# Shaping an antibody interface against ribonuclease P protein component 2

A leucine, flanked by alanine and glycine in a helical stretch, stands out from its small neighbours on ribonuclease P protein component 2 from Candidatus Woesearchaeota. An antibody Fv was modelled against this site and mutated, each variant being built on the running best and compared with it. No binding was measured; all structures and outcomes came from computational prediction.

Target sequence (possibly one domain of the protein): MRVKPILPSLKEKKRYLAYEIIADKRIDAQSAEDVITKTSLDYLGALGYGEAGIQVLKETHDNNRGLIRVGHKHVDRLKAALIFITKIKNQNVIVRSLGVSGVIKKAKEKYLEAK

Starting Fv: VH: EVQLQESGPSLVKPSQTLSLTCSVTGDAESINLLSWIRKFPGNKLEYMGYIINNGYTYYHPSLKSRISITRDTSKNQYYLQLNSVTTEDTATYYCASNIGDVWGAGTTVTVSS VL: DIVLTQSPATLSVTPGDSVSLSCRASQSVLNYLHWYQQKSHESPRLLIKYASESMSGIPSRFSGSGSGTDFTLSINSVETEDFGMYFCQQGKKNPVTFGGGTKLEIK

Co-folded model of the target and the binder:
Amino acid sequence: MRVKPILPSLKEKKRYLAYEIIADKRIDAQSAEDVITKTSLDYLGALGYGEAGIQVLKETHDNNRGLIRVGHKHVDRLKAALIFITKIKNQNVIVRSLGVSGVIKKAKEKYLEAK
Amino acid sequence: EVQLQESGPSLVKPSQTLSLTCSVTGDAESINLLSWIRKFPGNKLEYMGYIINNGYTYYHPSLKSRISITRDTSKNQYYLQLNSVTTEDTATYYCASNIGDVWGAGTTVTVSS
Amino acid sequence: DIVLTQSPATLSVTPGDSVSLSCRASQSVLNYLHWYQQKSHESPRLLIKYASESMSGIPSRFSGSGSGTDFTLSINSVETEDFGMYFCQQGKKNPVTFGGGTKLEIK
């Protein structure tokens, strides 16, 4: 029996969404991950979250900016979820998307280092 | 190409802790969310809870005081603990990945004296 | 909790018949409604996700429709391998819930 290869066009592609948290005080990486994760689970539902492949890349978080890895078909749903975040650690915040890239190095250069 | 398999005791006495393991073979990194689901006699399904890839957990409110879901990434294993079981916990237990793309074969647990 | 009510509880048909299975939610789940098949002594198998999106490898005779609160799984020309239990599941709101199931059996 021959094993059939997975066609490249059927393979899920990853995207890197750069976020910015607008707040009076700096938000630590763990707090950002916790709220982004919970809000994404609430918005997409548990099963939708599992399919979307959302992962906050905590090591990239600095100065209220960071990256979220997500499946390419789910970028817009993740962007919508971020808008629903209004508080982190009892501080009022606004979370916005700075942009999206298919390559993590380019996402860092364009969105995290450009400040 | 992920495979899941549950393991653990088939018989547990009332008031004891039920401990089950979900073992992963193949592409373990594709699992973003791992769920535990059980099927009671009479074909009723209950979604017990999940753990996601950063360790965050959710538990069904009716089980929240007795349930624990954990993982060991070095062993590619996930664990279910259910404390203080009663005969009402007799069921077939499954683990499932992500939206339910892959299910384990299931393991039947009887809670009886 | 969002209650999913499946009807009928049992559906007796002859192979070749076309059938529809109903799932109604107690509040809107948008399209976060998924359909599973479970045959005797097997694990559930995901057939349709997001109300209408067929999983890879699922025969084309299976299709899903609906949104909000009313959902339908259709099987065009039932085959003998299709007999078993069918469950709907909502993934919109925790706790995730399942319907009570519809048993598809031979007449």

Heavy-chain residues carry the prefix H:, light-chain residues L:, and target residues none. Numbering is sequential along each chain and follows no antibody scheme.

At the start, H:I99 and L:Q89 met that leucine, L47. Heavy-chain loops covered L41, A46, Y49 and G50, while L:K49 and L:Y50 engaged E51.

## Variant 1: H:L33R and H:I99T

For this variant, predicted affinity fell sharply. H:L33 in CDR-H1 had rested against A46 and G50, and H:I99 in CDR-H3 against L47 and E51. The variant could not be placed reliably, but a charged arginine plausibly suited the small, nonpolar A46 and G50 poorly. The starting design remained the running best.

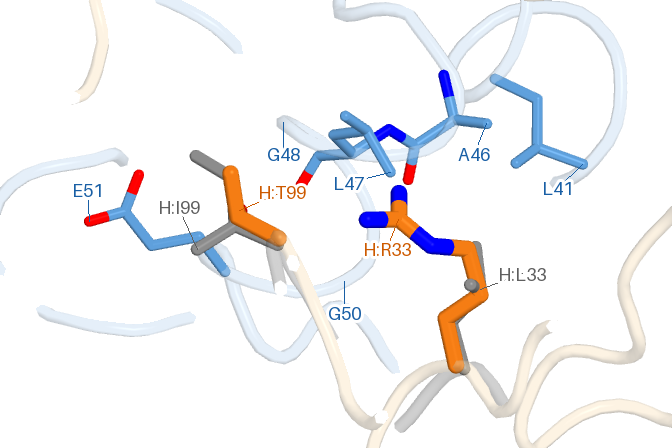
H:L33R and H:I99T laid onto the earlier pose near A46, L47, G50 and E51, with old side chains gray, new ones orange and target residues blue. Throughout, dashed lines are the polar contacts of just the one model drawn; only those that persist from model to model count as bonds in the text.

## Variant 2: L:K49F and L:K92S

The predicted effect of this pair was strongly affinity-reducing. Framework residue L:K49 had formed a salt bridge with E51, whereas phenylalanine only grazed it, and the pose shifted. In CDR-L3, serine at L:92 skimmed D42 and G45 just as lysine had. The lost charge pair was the likelier cause, and neither mutation was kept.

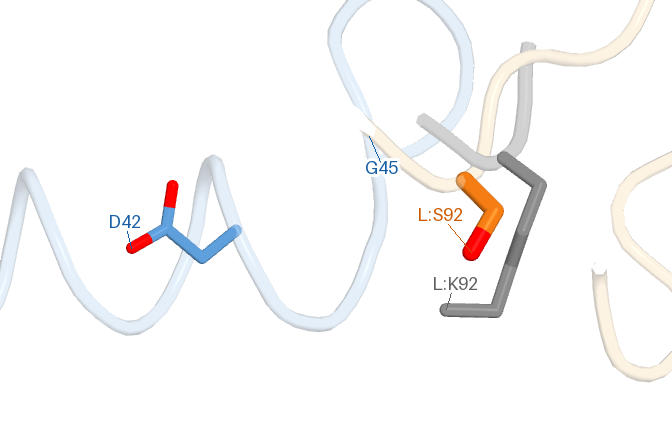
L:K92S beside D42 and G45.

## Variant 3: H:L33Y, L:K49Y and L:K92N

Modelled affinity decreased greatly with these mutations. H:Y33 traded A46 for L47 and E51 while retaining G50, L:Y49 held no stable contact, and L:N92 stayed peripheral. In the shifted pose, H:Y50 gained a hydrogen bond to the A46 backbone, but H:I99 lost L47 and L:Y50 lost its bond to R77. The salt bridge was again missing, and the variant was discarded.

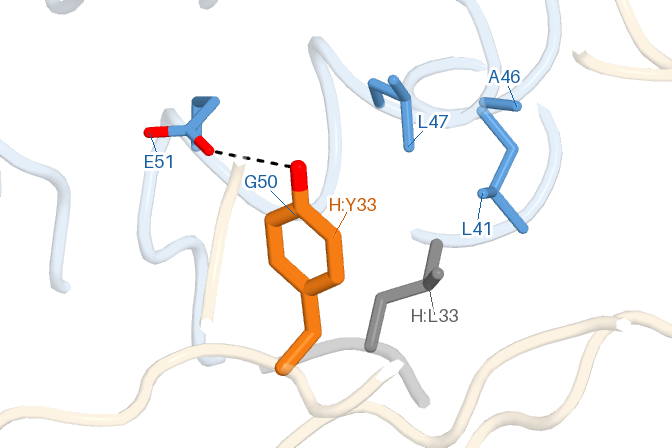
H:L33Y among L41, A46, L47, G50 and E51.

## Variant 4: H:Y56N, H:I99L and L:V96Y

These mutations left the Fv a weaker predicted binder and were not retained. L:Y96 in CDR-L3 hydrogen-bonded to the backbone of A46, which valine had only brushed. However, H:L99 lost the isoleucine's contacts with L47 and E51, and H:N56 in CDR-H2 gave up a slight contact with L41. The pose moved, exchanging several other interactions, so no single cause could be assigned.

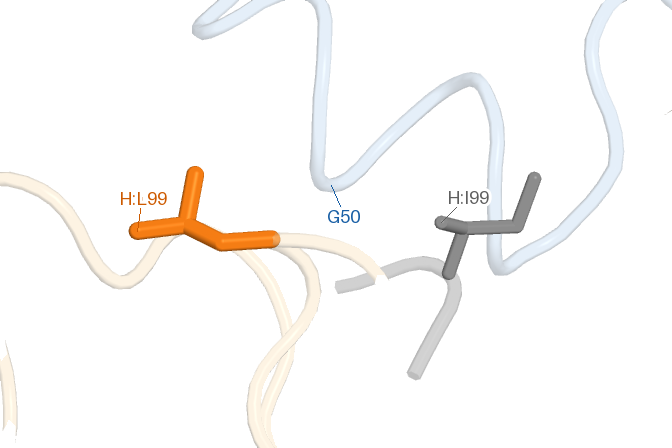
H:I99L near G50, with the old binder laid onto the new pose.

## Variant 5: H:Y50K, L:H34V and L:Y50L

Compared with the running best, this set was predicted to reduce affinity severely, and it was dropped. H:Y50 in CDR-H2 had covered L41 and A46, L:Y50 in CDR-L2 had hydrogen-bonded to E51 and R77, and L:H34 in CDR-L1 had grazed L47. No dependable pose emerged. Removing both aromatic rings, and putting a charge against L41, may have been too disruptive.

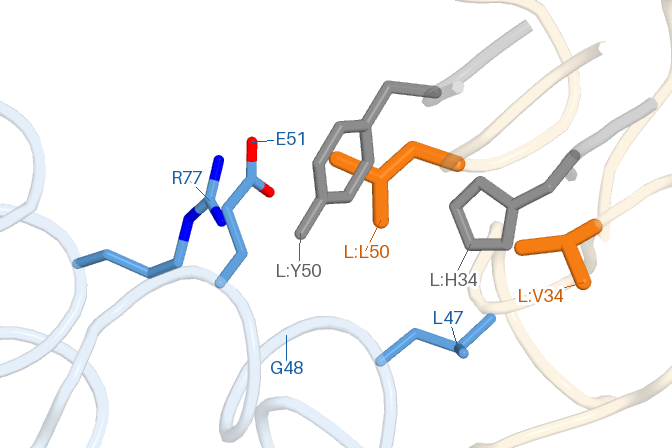
L:Y50L and L:H34V near L47, G48, E51 and R77.

## Variant 6: H:L33F, L:Y32K and L:Y50I

Here predicted affinity fell steeply, leaving the running best unchanged. Like tyrosine before it, H:F33 reached L47 and E51 at the expense of A46. In CDR-L1, L:K32 retained L44 but lacked the tyrosine's hydrogen bond to the Y43 backbone. L:I50 no longer engaged the target, so both light-chain changes removed interactions.

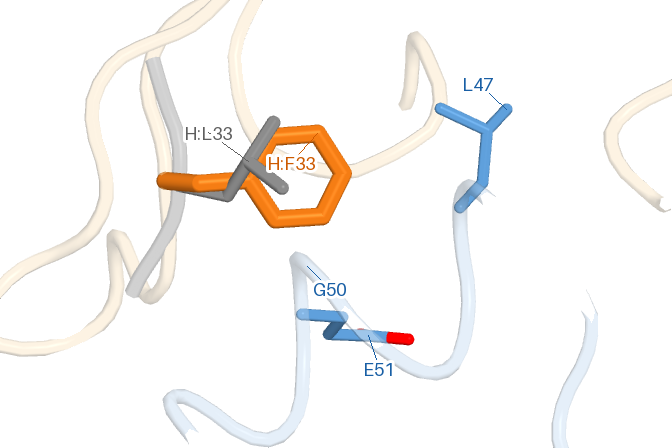
H:L33F beside L47, G50 and E51, with the old binder laid onto the new pose.

## Variant 7: H:L33R and L:Y50W

The computed effect was strongly affinity-reducing, and the pair was set aside. The model found no convincing replacement for the arrangement with H:L33 against A46 and L:Y50 bonded to E51 and R77. Because the arginine had also appeared in variant 1, the result said little about tryptophan itself.

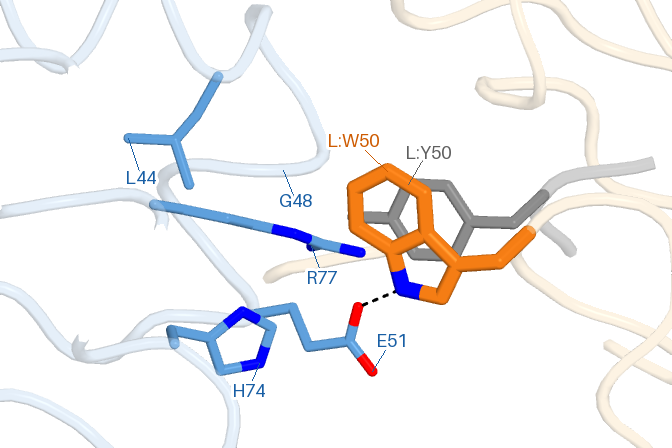
L:Y50W near L44, G48, E51 and R77.

## Variant 8: H:N32V, H:Y58H and L:V96L

Predicted affinity was roughly maintained, and the running best stayed in place. In CDR-H1, H:V32 lost the asparagine's hydrogen bond to the G50 backbone but kept G50 and G53 and added Y49. L:L96 reached L47, while H:58 in CDR-H2 had no lasting contact either way. New nonpolar packing may have offset the missing bond.

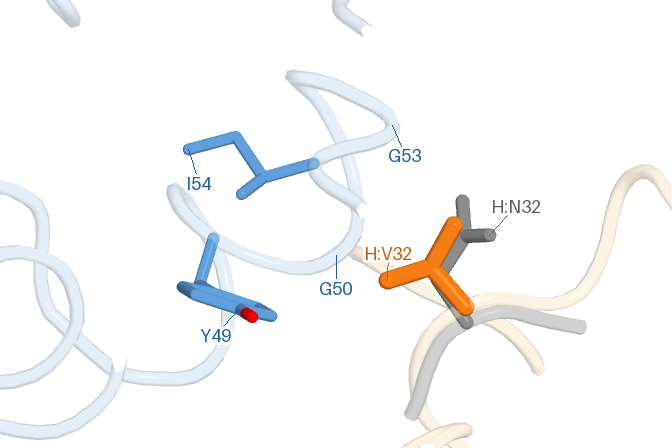
H:N32V beside Y49, G50, G53 and I54.

## Variant 9: H:L33G, H:N53L and L:K49E

This combination left a far weaker predicted binder, with no trustworthy pose, and was abandoned. Glycine removed the side chain that had covered A46 and G50. Glutamate replaced the salt-bridge partner of E51 with a like charge, which probably repelled it. H:N53 in CDR-H2 had been only marginally involved, near Y49, I54 and Q55.

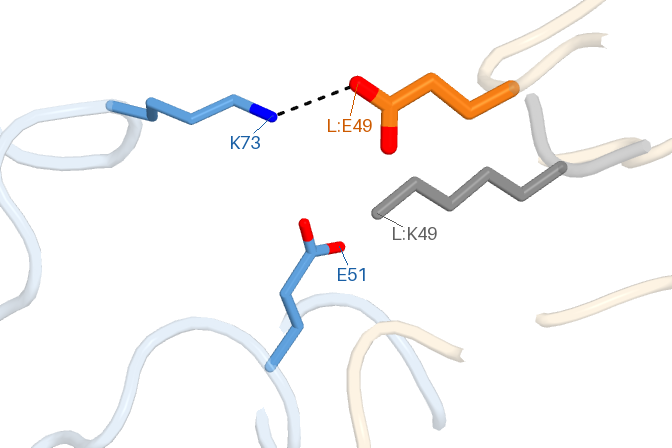
L:K49E near E51 and K73.

## Variant 10: H:I52F, H:N98Y and L:Y50P

These mutations were predicted to reduce affinity greatly and were not kept. H:I52 in CDR-H2 had lain against Y49, and H:N98 in CDR-H3 against G50. Larger rings may have crowded these positions, while proline removed the side chain bonded to E51 and R77. Without a reliable pose, these explanations remained conjectures.

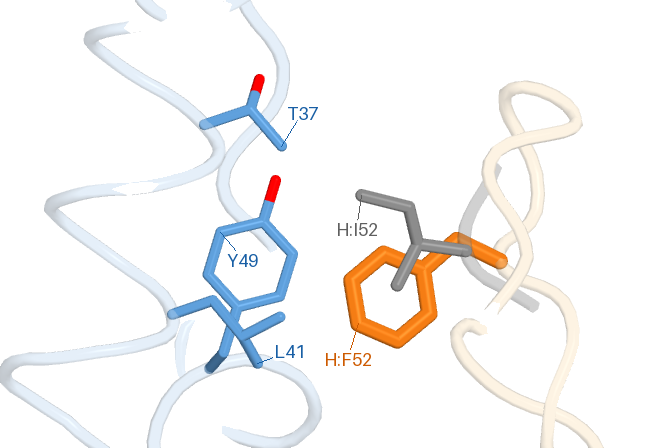
H:I52F near T37, L41 and Y49.

## Variant 11: H:I99G and L:M55L

For this variant, predicted affinity rose. H:G99 only skimmed A46 and L47, and L:55 in CDR-L2 made no persistent contact before or after. The pose shifted: L:K49 now reached L47, L:Y32 lay against Y43, and L:Y50 exchanged its hydrogen bond to E51 for one to the L44 backbone.

Removing the isoleucine may have let the light chain settle around L47, although the mutations were not tested separately. Both were carried forward in the new running best.

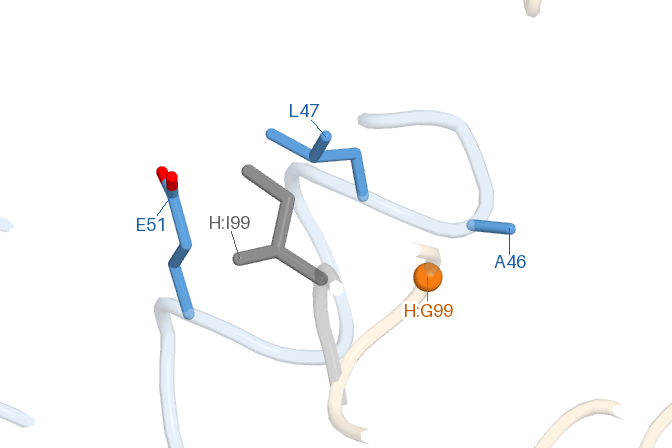
H:I99G near A46, L47 and E51.

## Variant 12: H:N32D, H:Y56Q and H:N98S

The predicted effect was strongly affinity-reducing, and the set was discarded. H:D32 lost the bond to the G50 backbone, consistent with aspartate lacking the amide donor of asparagine. H:Q56 gave up the tyrosine's packing against L41 for a glancing contact with D34. H:S98 gained its own bond to the G50 backbone, apparently without making up the difference.

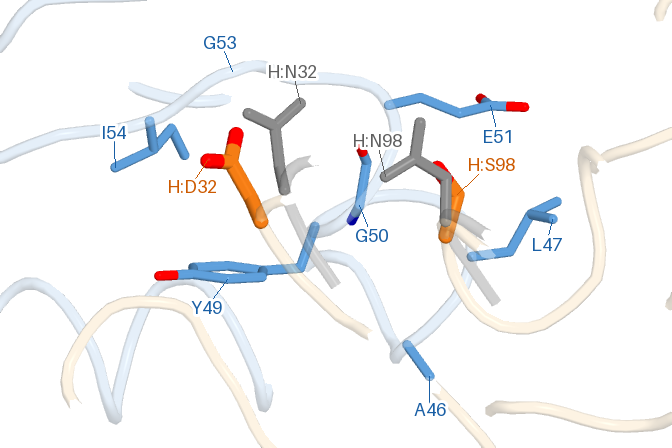
H:N32D and H:N98S near Y49, G50, G53 and I54.

## Variant 13: H:L33R and L:Y50T

Modelled affinity decreased sharply, so variant 11 remained the running best. There, H:L33 met A46 and Y49, while L:Y50 lay against L47 and bonded to R77 and the backbones of L44 and G48. Threonine was probably too short to do the same. As in the other H:L33R variants, however, the pose was unresolved.

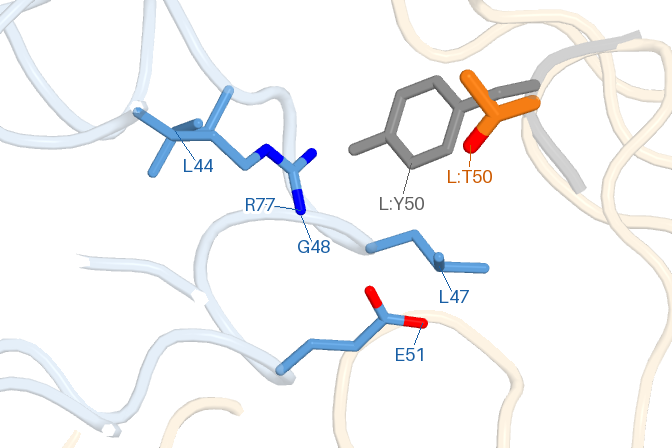
L:Y50T laid onto the earlier pose near L44, L47, G48 and R77.

## Variant 14: H:N32R, H:G99Q and L:H34S

These changes left a much weaker predicted binder and were dropped. H:R32 kept G53 but lost G50, and L:S34, like histidine, only brushed L47. H:Q99 met L47 and E51 as the original isoleucine had. L:Y50 returned to E51, L:K49 left L47, and L:Y32 lost Y43. This partial reversal of variant 11 suggested that a long side chain at H:99 hindered the closer light-chain fit.

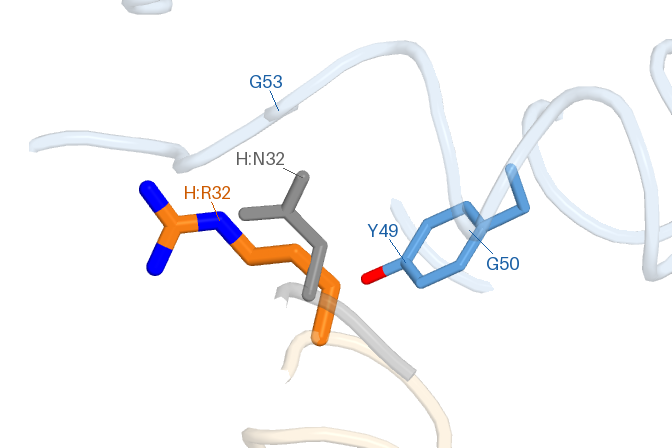
H:N32R beside Y49, G50 and G53.

## Variant 15: H:N32A and H:Y56R

This pair was predicted to reduce affinity and was not retained. H:A32 touched Y49 and G50 but could not form the asparagine's hydrogen bond. H:R56 traded L41 for a salt bridge with D34. Elsewhere, H:N53 gained a bond to Y49 and H:Y50 lost A46. The new polar contacts seemed insufficient to repay the losses.

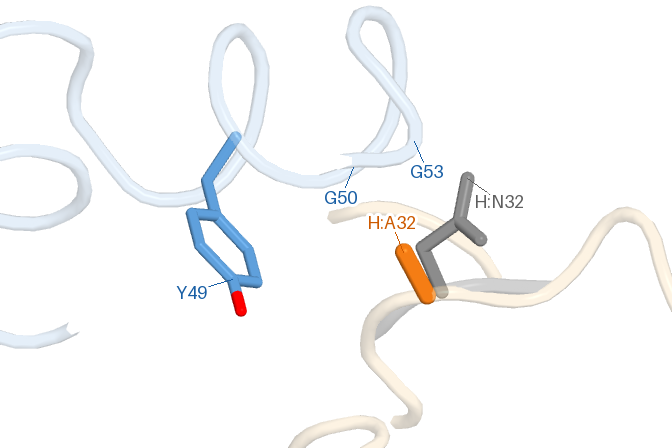
H:N32A beside Y49, G50 and G53.

## Variant 16: H:I52V, H:G99D and L:Y50F

For this variant, predicted affinity rose. H:V52 preserved the contacts with L41 and Y49. H:D99 nestled against A46 and L47 and hydrogen-bonded to the L47 backbone, where glycine had offered almost nothing. L:F50 gave up the tyrosine's hydrogen bonds but kept its ring against L47.

Aspartate was perhaps short enough to add contact without displacing the light chain, though no mutation could be credited alone. All three entered the running best.

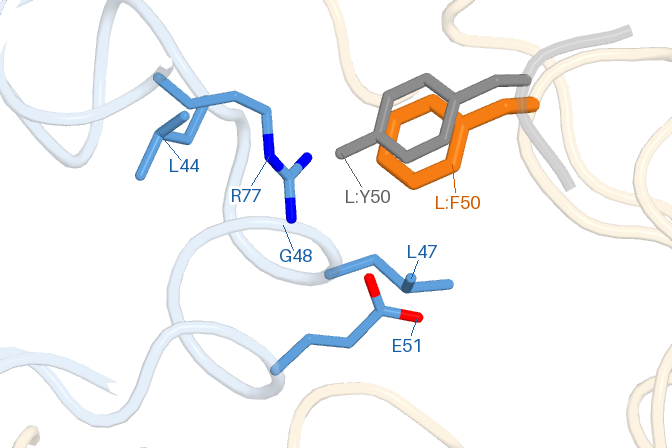
L:Y50F near L44, L47, G48, E51 and R77.

## Variant 17: H:N32K, H:N54T and L:G91R

The computed effect was strongly affinity-reducing, and the mutations were not kept. H:N32 had bonded to the G50 backbone, and H:N54 in CDR-H2 had bonded to T37 and touched E33. L:G91 in CDR-L3 had grazed G45, where arginine may have found little room. No credible pose was available to distinguish lost bonds from crowding.

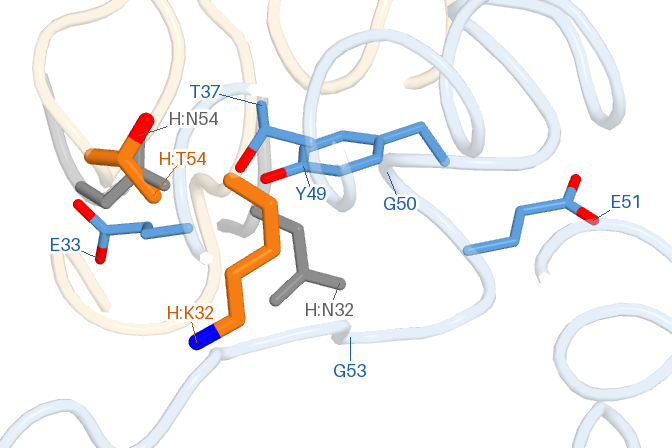
H:N32K and H:N54T near E33, T37, G50 and G53.

## The final design

Variant 16 was the best overall, with a confidently modelled interface and far stronger predicted binding than the start. It carried H:I52V, H:I99D (by way of glycine), L:Y50F and L:M55L.

Final Fv: VH: EVQLQESGPSLVKPSQTLSLTCSVTGDAESINLLSWIRKFPGNKLEYMGYIVNNGYTYYHPSLKSRISITRDTSKNQYYLQLNSVTTEDTATYYCASNDGDVWGAGTTVTVSS VL: DIVLTQSPATLSVTPGDSVSLSCRASQSVLNYLHWYQQKSHESPRLLIKFASESLSGIPSRFSGSGSGTDFTLSINSVETEDFGMYFCQQGKKNPVTFGGGTKLEIK

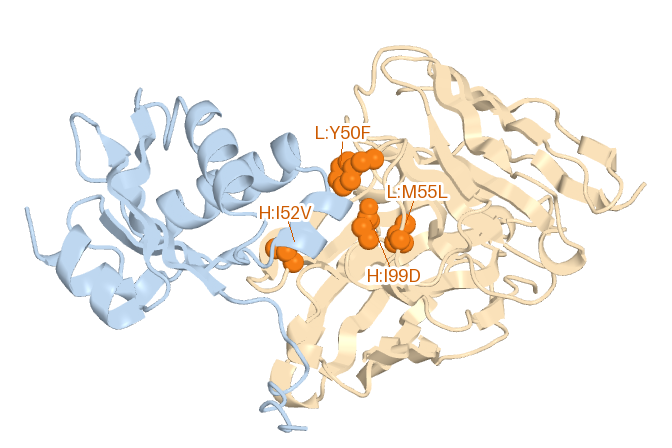
The final complex, with the target pale blue, the binder pale orange and side chains that differ from the start as orange spheres.

## What the target wants from a binder

The predictions favored a close enclosure of L47 by L:H34, L:L46, L:K49, L:F50 and a short residue at H:99, preferably one able to bond to the target backbone. At L:50 they favored a six-membered aromatic ring, whose hydroxyl appeared dispensable. L:K49 supplied the positive partner for E51.

Around this centre, the favored design placed leucine at H:33 against A46, and H:Y50, H:V52 and H:Y56 over L41. H:N32, H:N54 and L:Y32 provided hydrogen bonds to the G50 backbone, T37 and the Y43 backbone, respectively. Valine at H:32 was tolerated in one combination.

The predictions disfavored replacing H:L33 or L:K49, charging H:32, lengthening H:99, and giving up the L41 packing of H:Y56 for polar contacts. Since every variant combined mutations, these preferences remained inferences from recurring patterns.